Side Chains at the Interface of a Nanobody and a Prolyl Isomerase

The target was Escherichia coli peptidyl-prolyl cis-trans isomerase B: MVTFHTNHGDIVIKTFDDKAPETVKNFLDYCREGFYNNTIFHRVINGFMIQGGGFEPGMKQKATKEPIKNEANNGLKNTRGTLAMARTQAPHSATAQFFINVVDNDFLNFSGESLQGWGYCVFAEVVDGMDVVDKIKGVATGRSGMHQDVPKEDVIIESVTVSE

The starting binder was a nanobody: EVQLVESGGGLVQAGGSLRLSCAASGFPFRFFIMYWYRQAPGKQRVVVASISSSGDTIYSNSVKGRFTISRDNAKNTVYLQMNSLKPEDTAVYYCARSLAVEIEEVRHWGQGTQVTVSS

Predicted structure:
């Protein structure tokens, strides 16, 4: 269990340790190191997803560890309330950034081991605080430098609690 | 399959106008940031304009005030209205979209459309 303590309320997350073992280990390592403390949801699109885990206030990008393999072929689907890893165009390139699906996003699912088919690895789900996620999805957004869909007022993960 | 198909390029005299179109398919278009890039002969591909999912626009300084990016989510199409064209606007123009959820700038590209501005 992981709790994001945000300035909009708590989001409680259950990890899928058996379905995405390397992804979950990587995520929990970042959590336990305090990496996600004082990070923002820097890309928010109502009706799609909220993305965070890579930037501090002021759009200050944090240095990450080595990328991990994509475990999106684990049978889990990008449905409302699930967490998945953000990445580059290379399928095996996720590091720290993640997103929370605010609707079912079937187009993100694994469909084959190709550049367009790898999809995005689901590794966790919200078990409490989906109302907090729903508040965040609707915040006002705009441009910040070269970044778009950035909340005009920071949505901050102030701290992270890992339990069990 | 994701496809981006540019059209509307051609030969035009300086001071003229062109409207480029990019038909998109294979993804839920309305959620993606859409871009126009251009590549002049012997130069690197550079961003010209972008439009966010919410409709916010960004322009390079070289085209600000002359070019307008827009989108029609019902038609899955992004446009570039190019006015007051100059010979230095001569380039292959590429439509691009963001990756769905990216950690660094990544672009899926169309094949491009040639714009040639004669003096």
């Amino acid at each position: 269990m992981v709790t994001f303590h945000t300035n909009h309320g708590d989001i409680v997350i259950k990890t899928f340790d058996d379905k995405a073992p390397e992804t979950v280990k990587n995520f929990l390592d970042y959590c336990r190191e305090g990496f996600y403390n004082n990070t923002i949801f820097h890309r928010v699109i109502n009706g799609f997803m909220i993305q965070g885990g890579g930037f501090e206030p002021g759009m200050k990008q944090k240095a990450t560890k080595e990328p991990i393999k994509n475990e999106a072929n684990n049978g889990l689907k990008n449905t409302r309330g699930t967490l998945a890893m953000a990445r580059t165009q290379a399928p095996h390139s996720a590091t720290a950034q993640f997103f929370i699906n605010v609707v079912d996003n079937d187009f993100l699912n694994f469909s084959g081991e190709s550049l367009q088919g790898w999809g995005y690895c689901v590794f966790a789900e919200v078990v409490d605080g989906m109302d907090v996620v729903d508040k965040i999805k609707g915040v006002a957004t705009g441009r910040s430098g070269m970044h778009q869909d950035v909340p005009k007022e920071d949505v901050i993960i102030e701290s992270v609690t890992v339990s069990e | 399959e994701v496809q981006l198909v540019e059209s509307g390029g051609g030969l035009v005299q300086a001071g003229g106008s062109l409207r480029l179109s990019c038909a998109a398919s294979g993804f839920p278009f309305r959620f993606f940031i859409m871009y126009w890039y251009r590549q002049a002969p012997g130069k690197q591909r550079v961003v010209v304009a972008s439009i966010s999912s919410s409709g916010d626009t960004i322009y390079s300084n070289s085209v600000k005030g002359r070019f307008t990016i827009s989108r029609d989510n019902a038609k899955n199409t992004v446009y570039l209205q190019m006015n007051s064209l100059k010979p230095e606007d001569t380039a292959v123009y590429y439509c691009a979209r963001s990756l769905a959820v990216e950690i660094e700038e990544v672009r899926h590209w169309g094949q491009g459309t040639q714009v040639t501005v004669s003096s």

The target site included a hydrophobic pocket (Phe48, Met49, Phe99, Tyr120) bordered by Arg43 and Gln51, a helix bearing Phe107, and loops spanning Ala86 to Gln89 and Thr141 to Val150. The binder's CDR3 reached the pocket and the first loop, CDR2 met the second loop, and CDR1 lay against the helix. Numbering is sequential along each chain, not by an antibody scheme. All structures and effects on binding came from computation rather than experiment.

The first candidate made P28L/R107Q in the starting design, which served as the initial reference, meaning the best design so far. Binder Pro28 lay against target Phe107, and binder Arg107 grazed target Gln89. Predicted affinity hardly moved. Leucine kept the proline's partner and glutamine settled against Gln89, but neither substitution was retained.

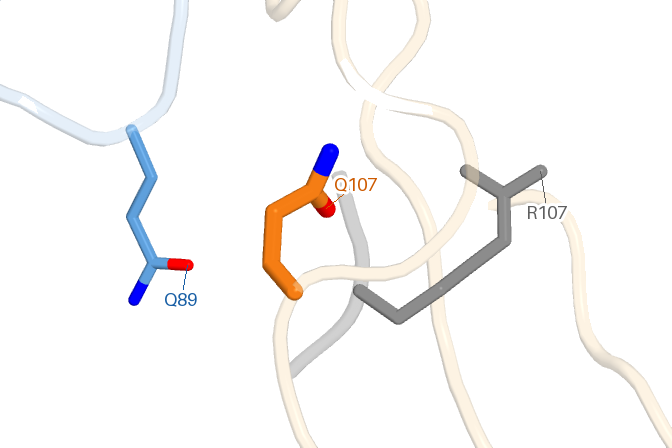
R107Q beside target Gln89, with the old side chain gray, the new one orange and target residues blue. Dashes in these pictures mark polar contacts in a single prediction; some don't hold up in repeat predictions, and the text doesn't count them.

Next came I103T, at a CDR3 isoleucine that touched target Ala86, Arg87 and Gln97 and shared a backbone hydrogen bond with Arg87. Predicted affinity rose, and this became the reference. Threonine kept the same contacts, so they do not explain the gain; a smaller, hydroxyl-bearing side chain may better suit these partly polar surroundings.

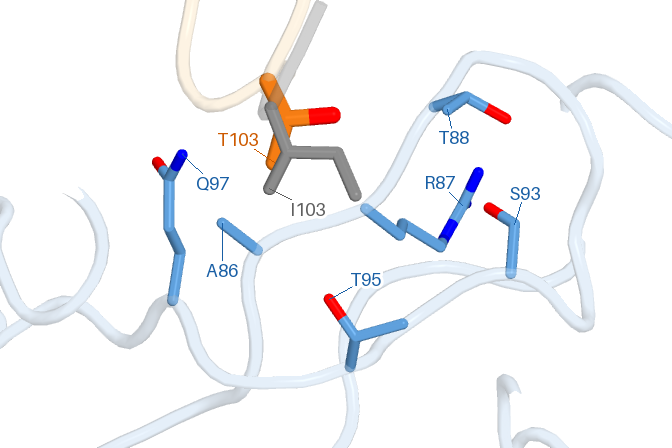
I103T among target Ala86, Arg87, Thr88 and Gln97.

In D56Q/S98T/E102D/R107K, only binder Glu102 had a steady partner beforehand, hydrogen bonding to target Tyr120. The set was computed to be about neutral and was left behind. Binder Gln56 hydrogen bonded to target Thr141, Gln148 and Asp149, while binder Asp102 kept the tyrosine bond and added a backbone bond to target Arg43. Extra hydrogen bonds thus did not guarantee a predicted gain.

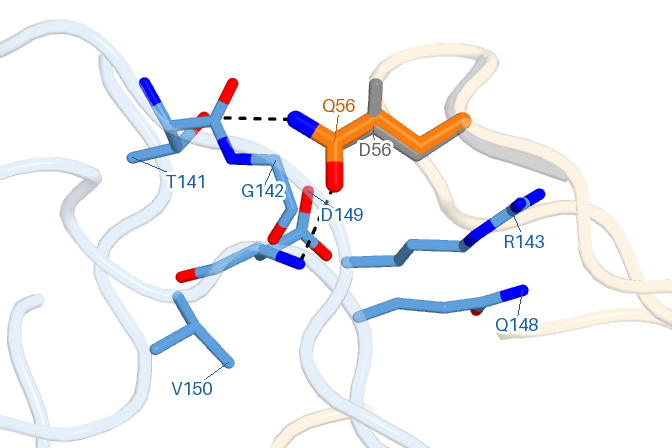
D56Q near target Thr141, Gln148 and Asp149, with the old binder laid onto the new pose.

F31H/I33V altered CDR1, where Phe31 rested on target Ile45 and Gly47, and Ile33 on target Gln148. By the model, this candidate was far less likely to bind. No reliable pose emerged. Both substitutions removed hydrophobic surface, a possible cause, but their effects could not be separated.

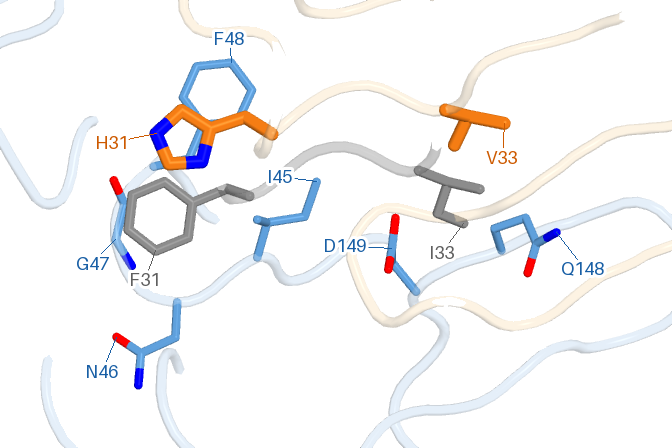
F31H/I33V with target Ile45, Gly47, Phe48 and Gln148.

D56Q/E104G changed binder Asp56, which had no steady partner, and Glu104, which leaned on target Thr88. The pair was expected to reduce affinity. Gln56 again bonded to the target loop around Thr141, but Gly104 made no lasting contact and binder Val101 lost target Tyr120. Looser CDR3 packing may have outweighed the new bonds.

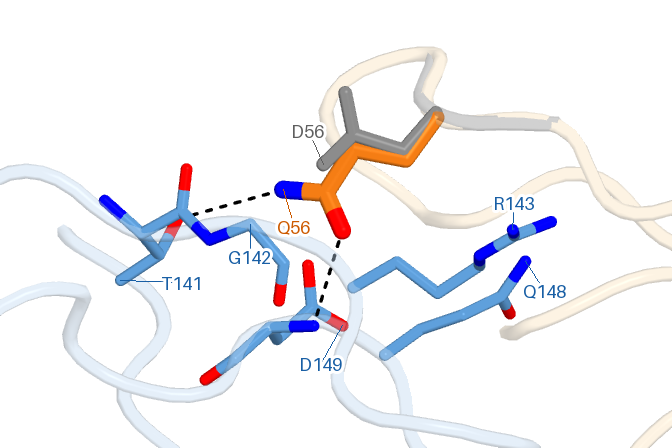
D56Q beside target Thr141, Gly142 and Asp149, with the old binder superposed on the new pose.

Another candidate combined F31T/E105L/V106L/R107N. Binder Phe31 had touched target Ile45 and Gly47, and Val106 target Gln89; the other two lacked steady contacts. Predicted affinity fell sharply, and the binder could not be placed with confidence. Losing Phe31 was again a suspect, though any of the four changes could have contributed.

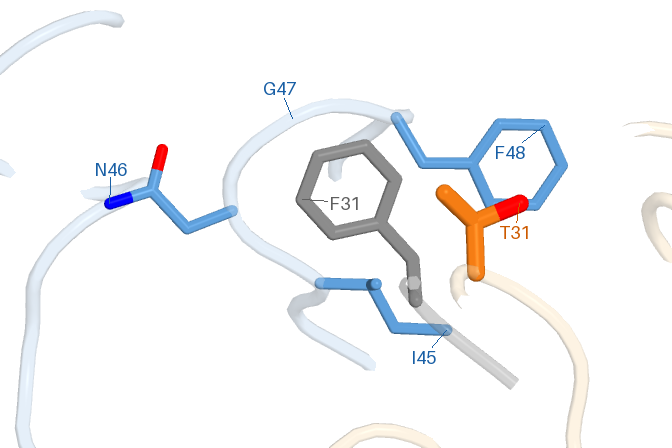
F31T near target Ile45, Gly47 and Phe48.

F27L/L99D/V101L/E105S replaced binder Phe27, against target Phe107; Leu99, against target Arg43; Val101, in the hydrophobic pocket; and the unengaged Glu105. The combination was computed to be strongly unfavorable and gave no dependable structure. A carboxylate beside a nonpolar pocket could be costly to strip of water, but nothing isolated that effect.

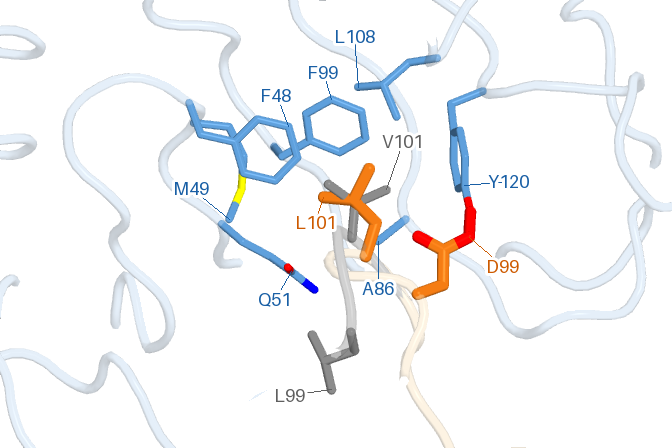
V101L and L99D with target Phe48, Met49, Phe99, Leu108 and Tyr120.

With E102D/E104G, the binder glutamates that bonded to target Tyr120 and rested on target Thr88 were both shortened. Predicted affinity fell. Asp102 kept the tyrosine bond and reached target Gln51, Arg87 and Thr88, whereas Gly104 had no steady partner and binder Val101 lost target Phe48. Both candidates with Gly104 had now shed a pocket contact, suggesting that glycine unsettled this version of CDR3.

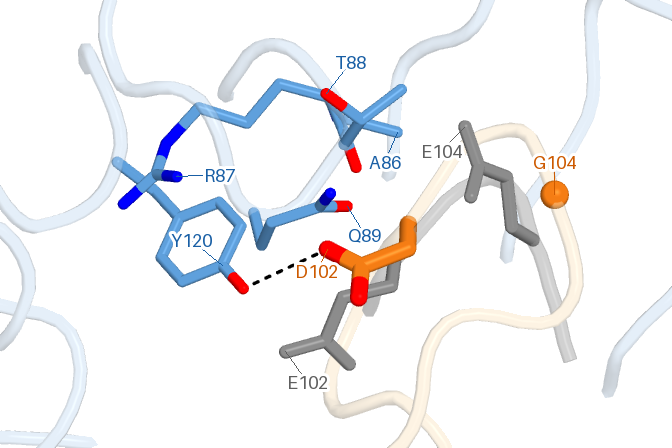
E102D/E104G beside target Arg87, Thr88 and Tyr120.

S53V/D56Q/E102D/V106P changed two unengaged CDR2 residues along with binder Glu102, bonded to target Tyr120, and Val106, against target Gln89. The set was expected to enhance affinity, and all four entered the reference. Val53 met target Ile45, Gln56 and Asp102 bonded as in the third candidate, and binder Ser52 and Ser54 hydrogen bonded to target Asp149. Pro106 only brushed Gln89. The added hydrophobic contact or a proline-stiffened loop may have helped, but neither was tested alone.

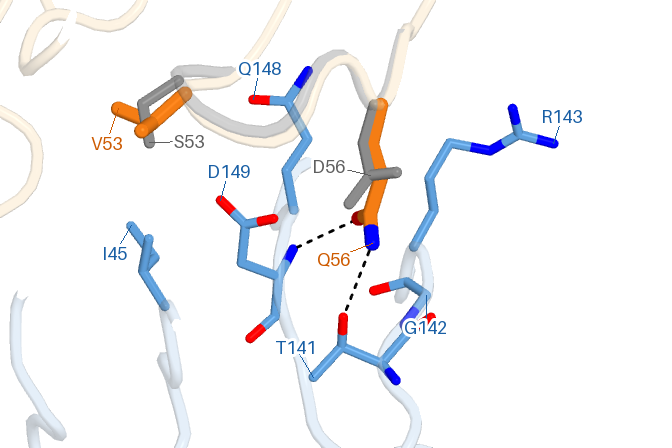
D56Q and S53V with target Ile45, Thr141 and Asp149, the old binder overlaid on the new pose.

V101T concerned the binder valine seated among target Phe48, Met49, Phe99 and Tyr120, its backbone bonded to target Gln51. The model made this candidate less likely to bind. Threonine stayed in the pocket but lost Tyr120 and the Gln51 bond. The two side chains are nearly the same shape, so the probable cost was placing a hydroxyl in nonpolar surroundings.

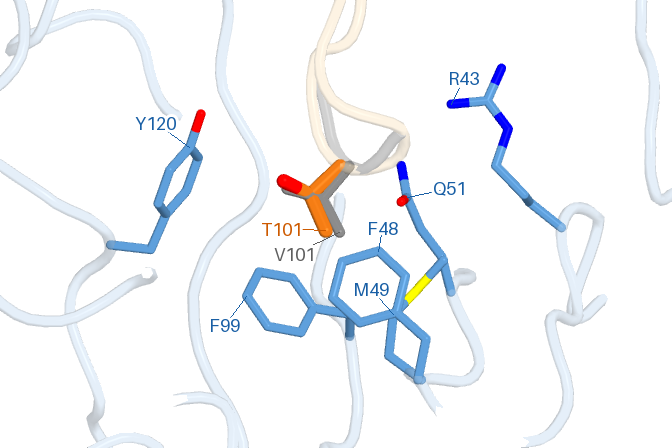
V101T among target Phe48, Met49, Gln51, Phe99 and Tyr120.

S54E/Q56Y replaced binder Ser54, bonded to target Asp149, and Gln56, bonded to target Thr141, Gln148 and Asp149. A large fall in predicted affinity followed. Glu54 put negative charge beside Asp149, which also lost its bond from binder Ser52, and Tyr56 preserved only part of the glutamine's network. Repulsion and lost hydrogen bonds plausibly acted together.

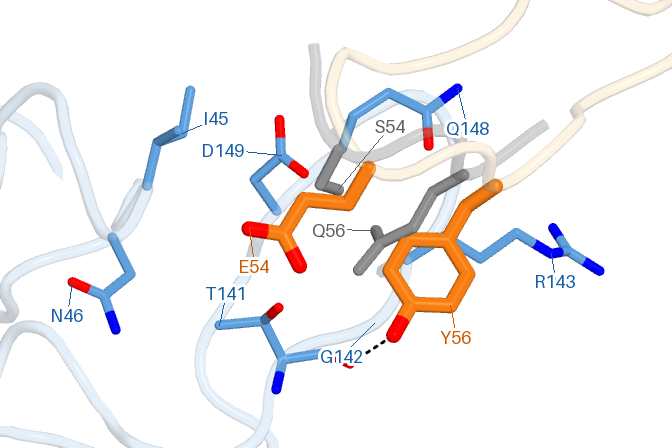
S54E/Q56Y near target Thr141, Gly142, Gln148 and Asp149.

A100E enlarged a binder alanine that touched target Phe48 and bonded through its backbone to target Arg43. The substitution was computed to be unfavorable. Glutamate formed a salt bridge with Arg43, but it also approached the like-charged target Asp149, and binder Val101 lost Phe48. Repulsion or crowding apparently cost more than the salt bridge returned.

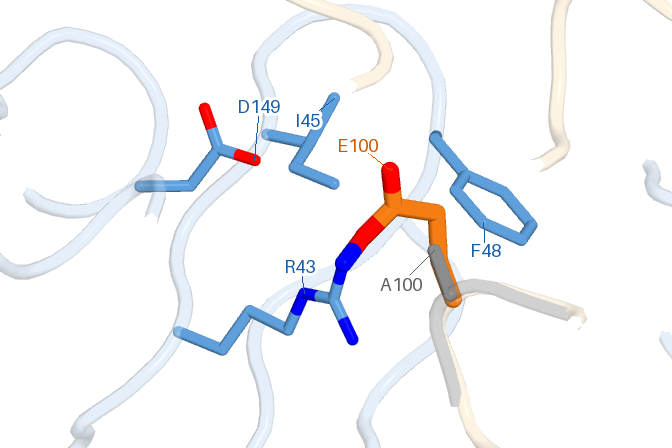
A100E with target Arg43, Ile45, Phe48 and Asp149.

A100T put an uncharged, branched residue in place of the same alanine beside target Arg43 and Phe48. Predicted affinity dropped. Threonine added packing against target Arg43 and Ile45, while farther away target Arg143 lost a backbone bond from binder Thr57 and lay near the like-charged binder Lys64. Since a neutral replacement also fared worse, size seemed to matter at position 100.

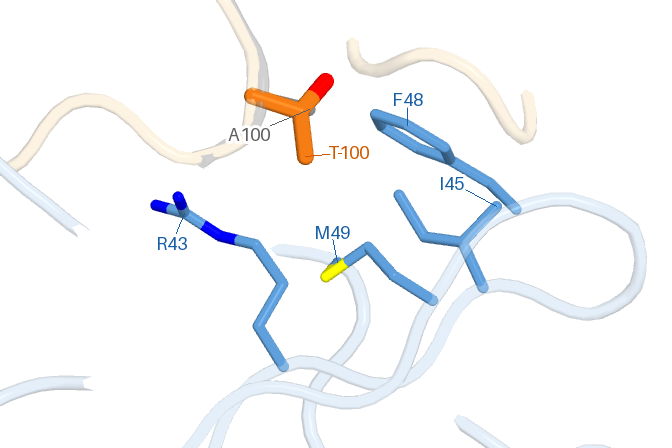
A100T beside target Arg43, Ile45, Phe48 and Met49.

F31N/E104S exchanged binder Phe31, by now against target Phe48 and Phe107, and Glu104, against target Thr88. Predicted affinity was essentially unchanged, so the reference stood. Asn31 retained Phe107, Ser104 kept Thr88 and bonded to the backbone of target Gln89, and binder Leu99 took up contact with Phe48. An aromatic residue at 31 was therefore dispensable here, a caution against blaming the earlier losses on that position alone.

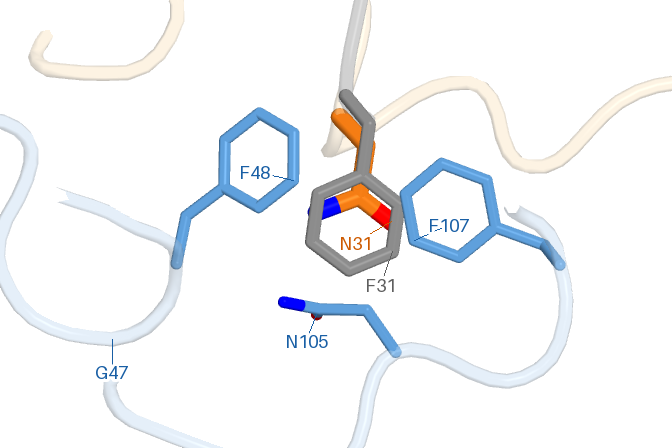
F31N near target Gly47, Phe48, Asn105 and Phe107.

In E104G/R107K, binder Glu104 had rested on target Thr88, while Arg107 had only skimmed target Thr88 and Gln89. The pair was computed to be favorable and became the reference. Lys107 lay against Gln89, and Gly104 scarcely reached Thr88. Glycine had appeared in two unfavorable candidates, so its effect may have depended on neighbors such as binder Pro106 and Lys107, or the lysine may have supplied the gain.

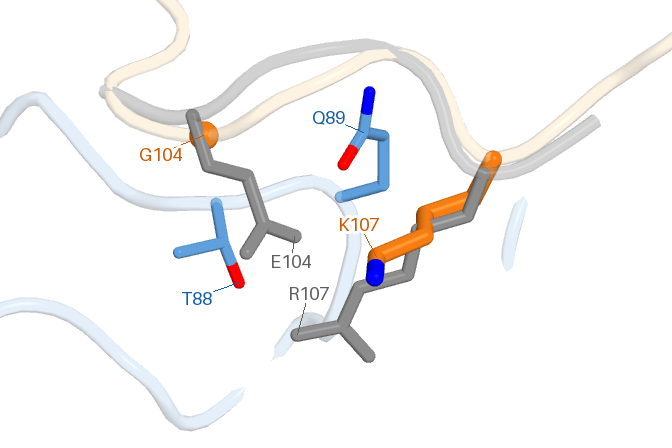
E104G/R107K beside target Thr88 and Gln89.

S98T added a methyl group to a CDR3 serine with no steady target contact. By the model, this candidate was more likely to bind, and it took over as the reference. Thr98 made only glancing contact with target Gln89, too little to explain the result. Its branching may have steadied the loop, although the same substitution had earlier been part of a neutral set.

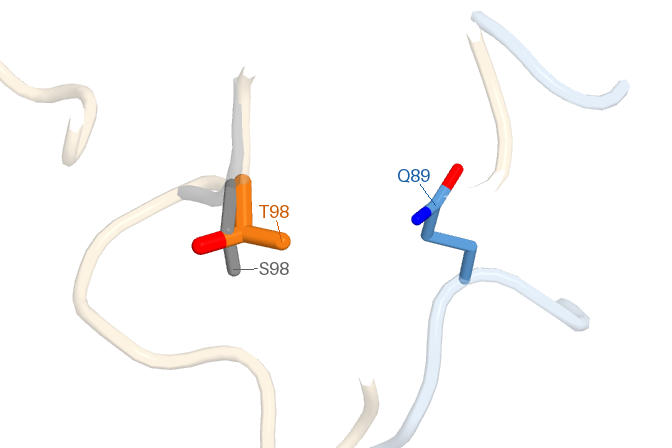
S98T near target Gln89.

I33Y/Q56H/V101L/D102Q involved all three CDRs. Binder Ile33 had grazed target Arg43 and Gln148, Gln56 had bonded to the target's Thr141 loop, Val101 had occupied the pocket, and Asp102 had bonded to target Arg43 and Tyr120. The set was expected to reduce affinity. Tyr33 gained hydrogen bonds to target Arg43 and Asp149, Leu101 remained in the pocket and Gln102 kept the aspartate's bonds, but His56 nearly let go of the loop. That loss was a plausible, unisolated cause.

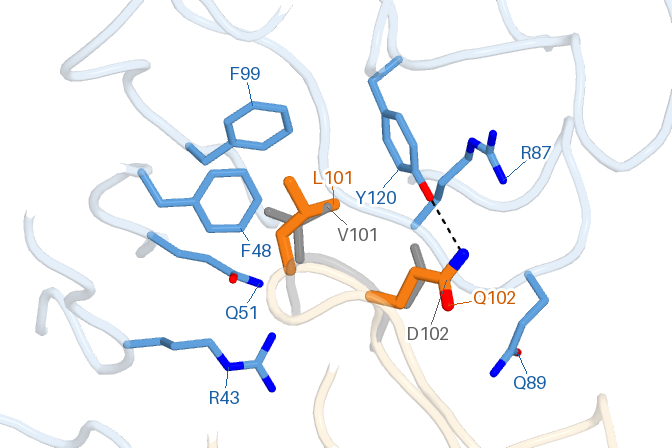
V101L and D102Q among target Arg43, Phe48, Gln89, Phe99 and Tyr120.

Q56N removed one methylene from the binder glutamine bonded to target Thr141, Gln148 and Asp149. Predicted affinity fell steeply. Asparagine still touched target Gly142 and kept the backbone bond to Gln148, but the bonds to Thr141 and Asp149 vanished, as did backbone bonds from binder Val101 and Asp102. With the amide unchanged, insufficient reach was the likeliest explanation.

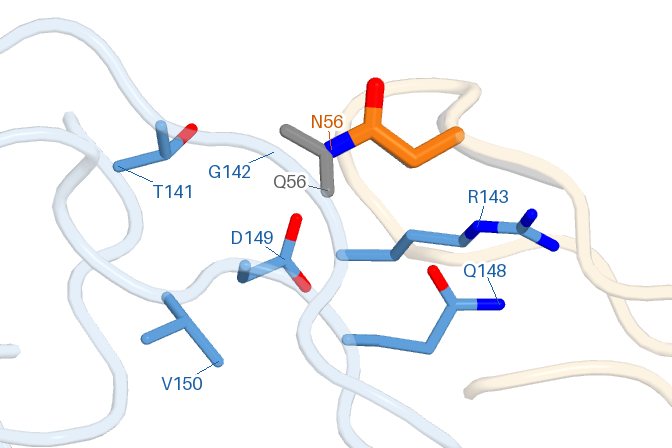
Q56N with target Thr141, Gly142, Gln148 and Asp149.

A100W placed tryptophan where the binder's alanine met target Arg43 and Phe48. The substitution was computed to be highly unfavorable, and no trustworthy pose was found. The indole probably could not fit, in keeping with the lesser penalties for glutamate and threonine.

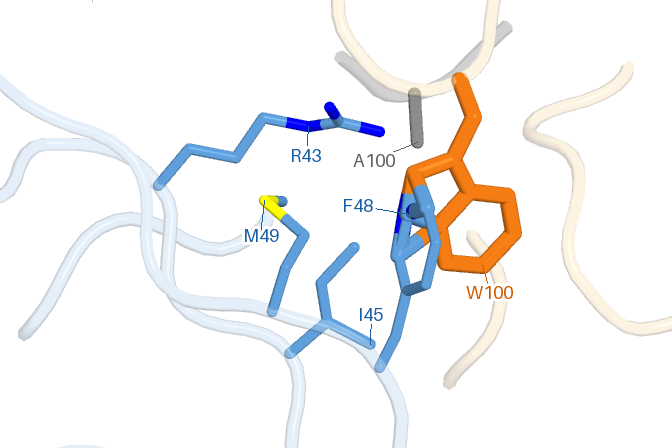
A100W beside target Arg43, Ile45, Phe48 and Met49.

The best design overall was the reference established by S98T. It carried S53V/D56Q/S98T/E102D/I103T/E104G/V106P/R107K, with a confidently modelled interface and a predicted affinity far above that of the start.

Its sequence was: EVQLVESGGGLVQAGGSLRLSCAASGFPFRFFIMYWYRQAPGKQRVVVASISVSGQTIYSNSVKGRFTISRDNAKNTVYLQMNSLKPEDTAVYYCARTLAVDTGEPKHWGQGTQVTVSS

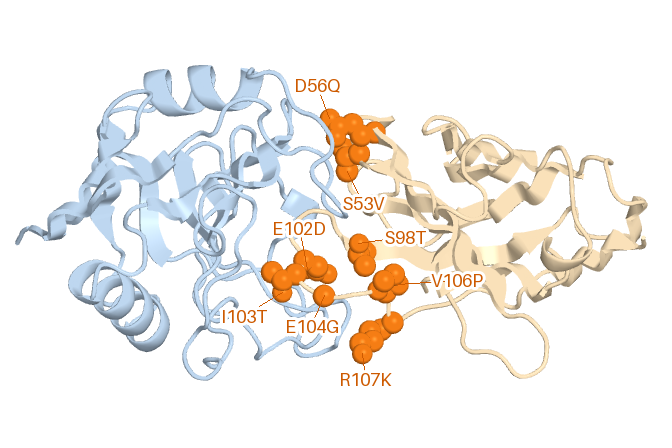
The final complex, with the target pale blue, the binder pale orange and side chains that differ from the start as orange spheres.

The predictions favored a binder anchored in two places. In CDR3, they preferred nonpolar Val101 in the target's pocket and small Ala100 beside it, with backbone hydrogen bonds to target Arg43, Gln51 and Arg87. Threonine was favored at binder positions 98 and 103. In CDR2, they preferred Gln56, long enough to bond to target Thr141 and the Asp149 backbone, accompanied by serines at 50, 52 and 54 that engaged target Gln148 and Asp149. Binder Pro28, Phe31 and Leu99 covered target Phe107, though position 31 showed some tolerance. Binder Val53, Asp102, Gly104, Pro106 and Lys107 were supported only in combination. The predictions argued against a polar side chain at binder position 101, added bulk at 100, a shorter or aromatic residue at 56, and negative charge near target Asp149.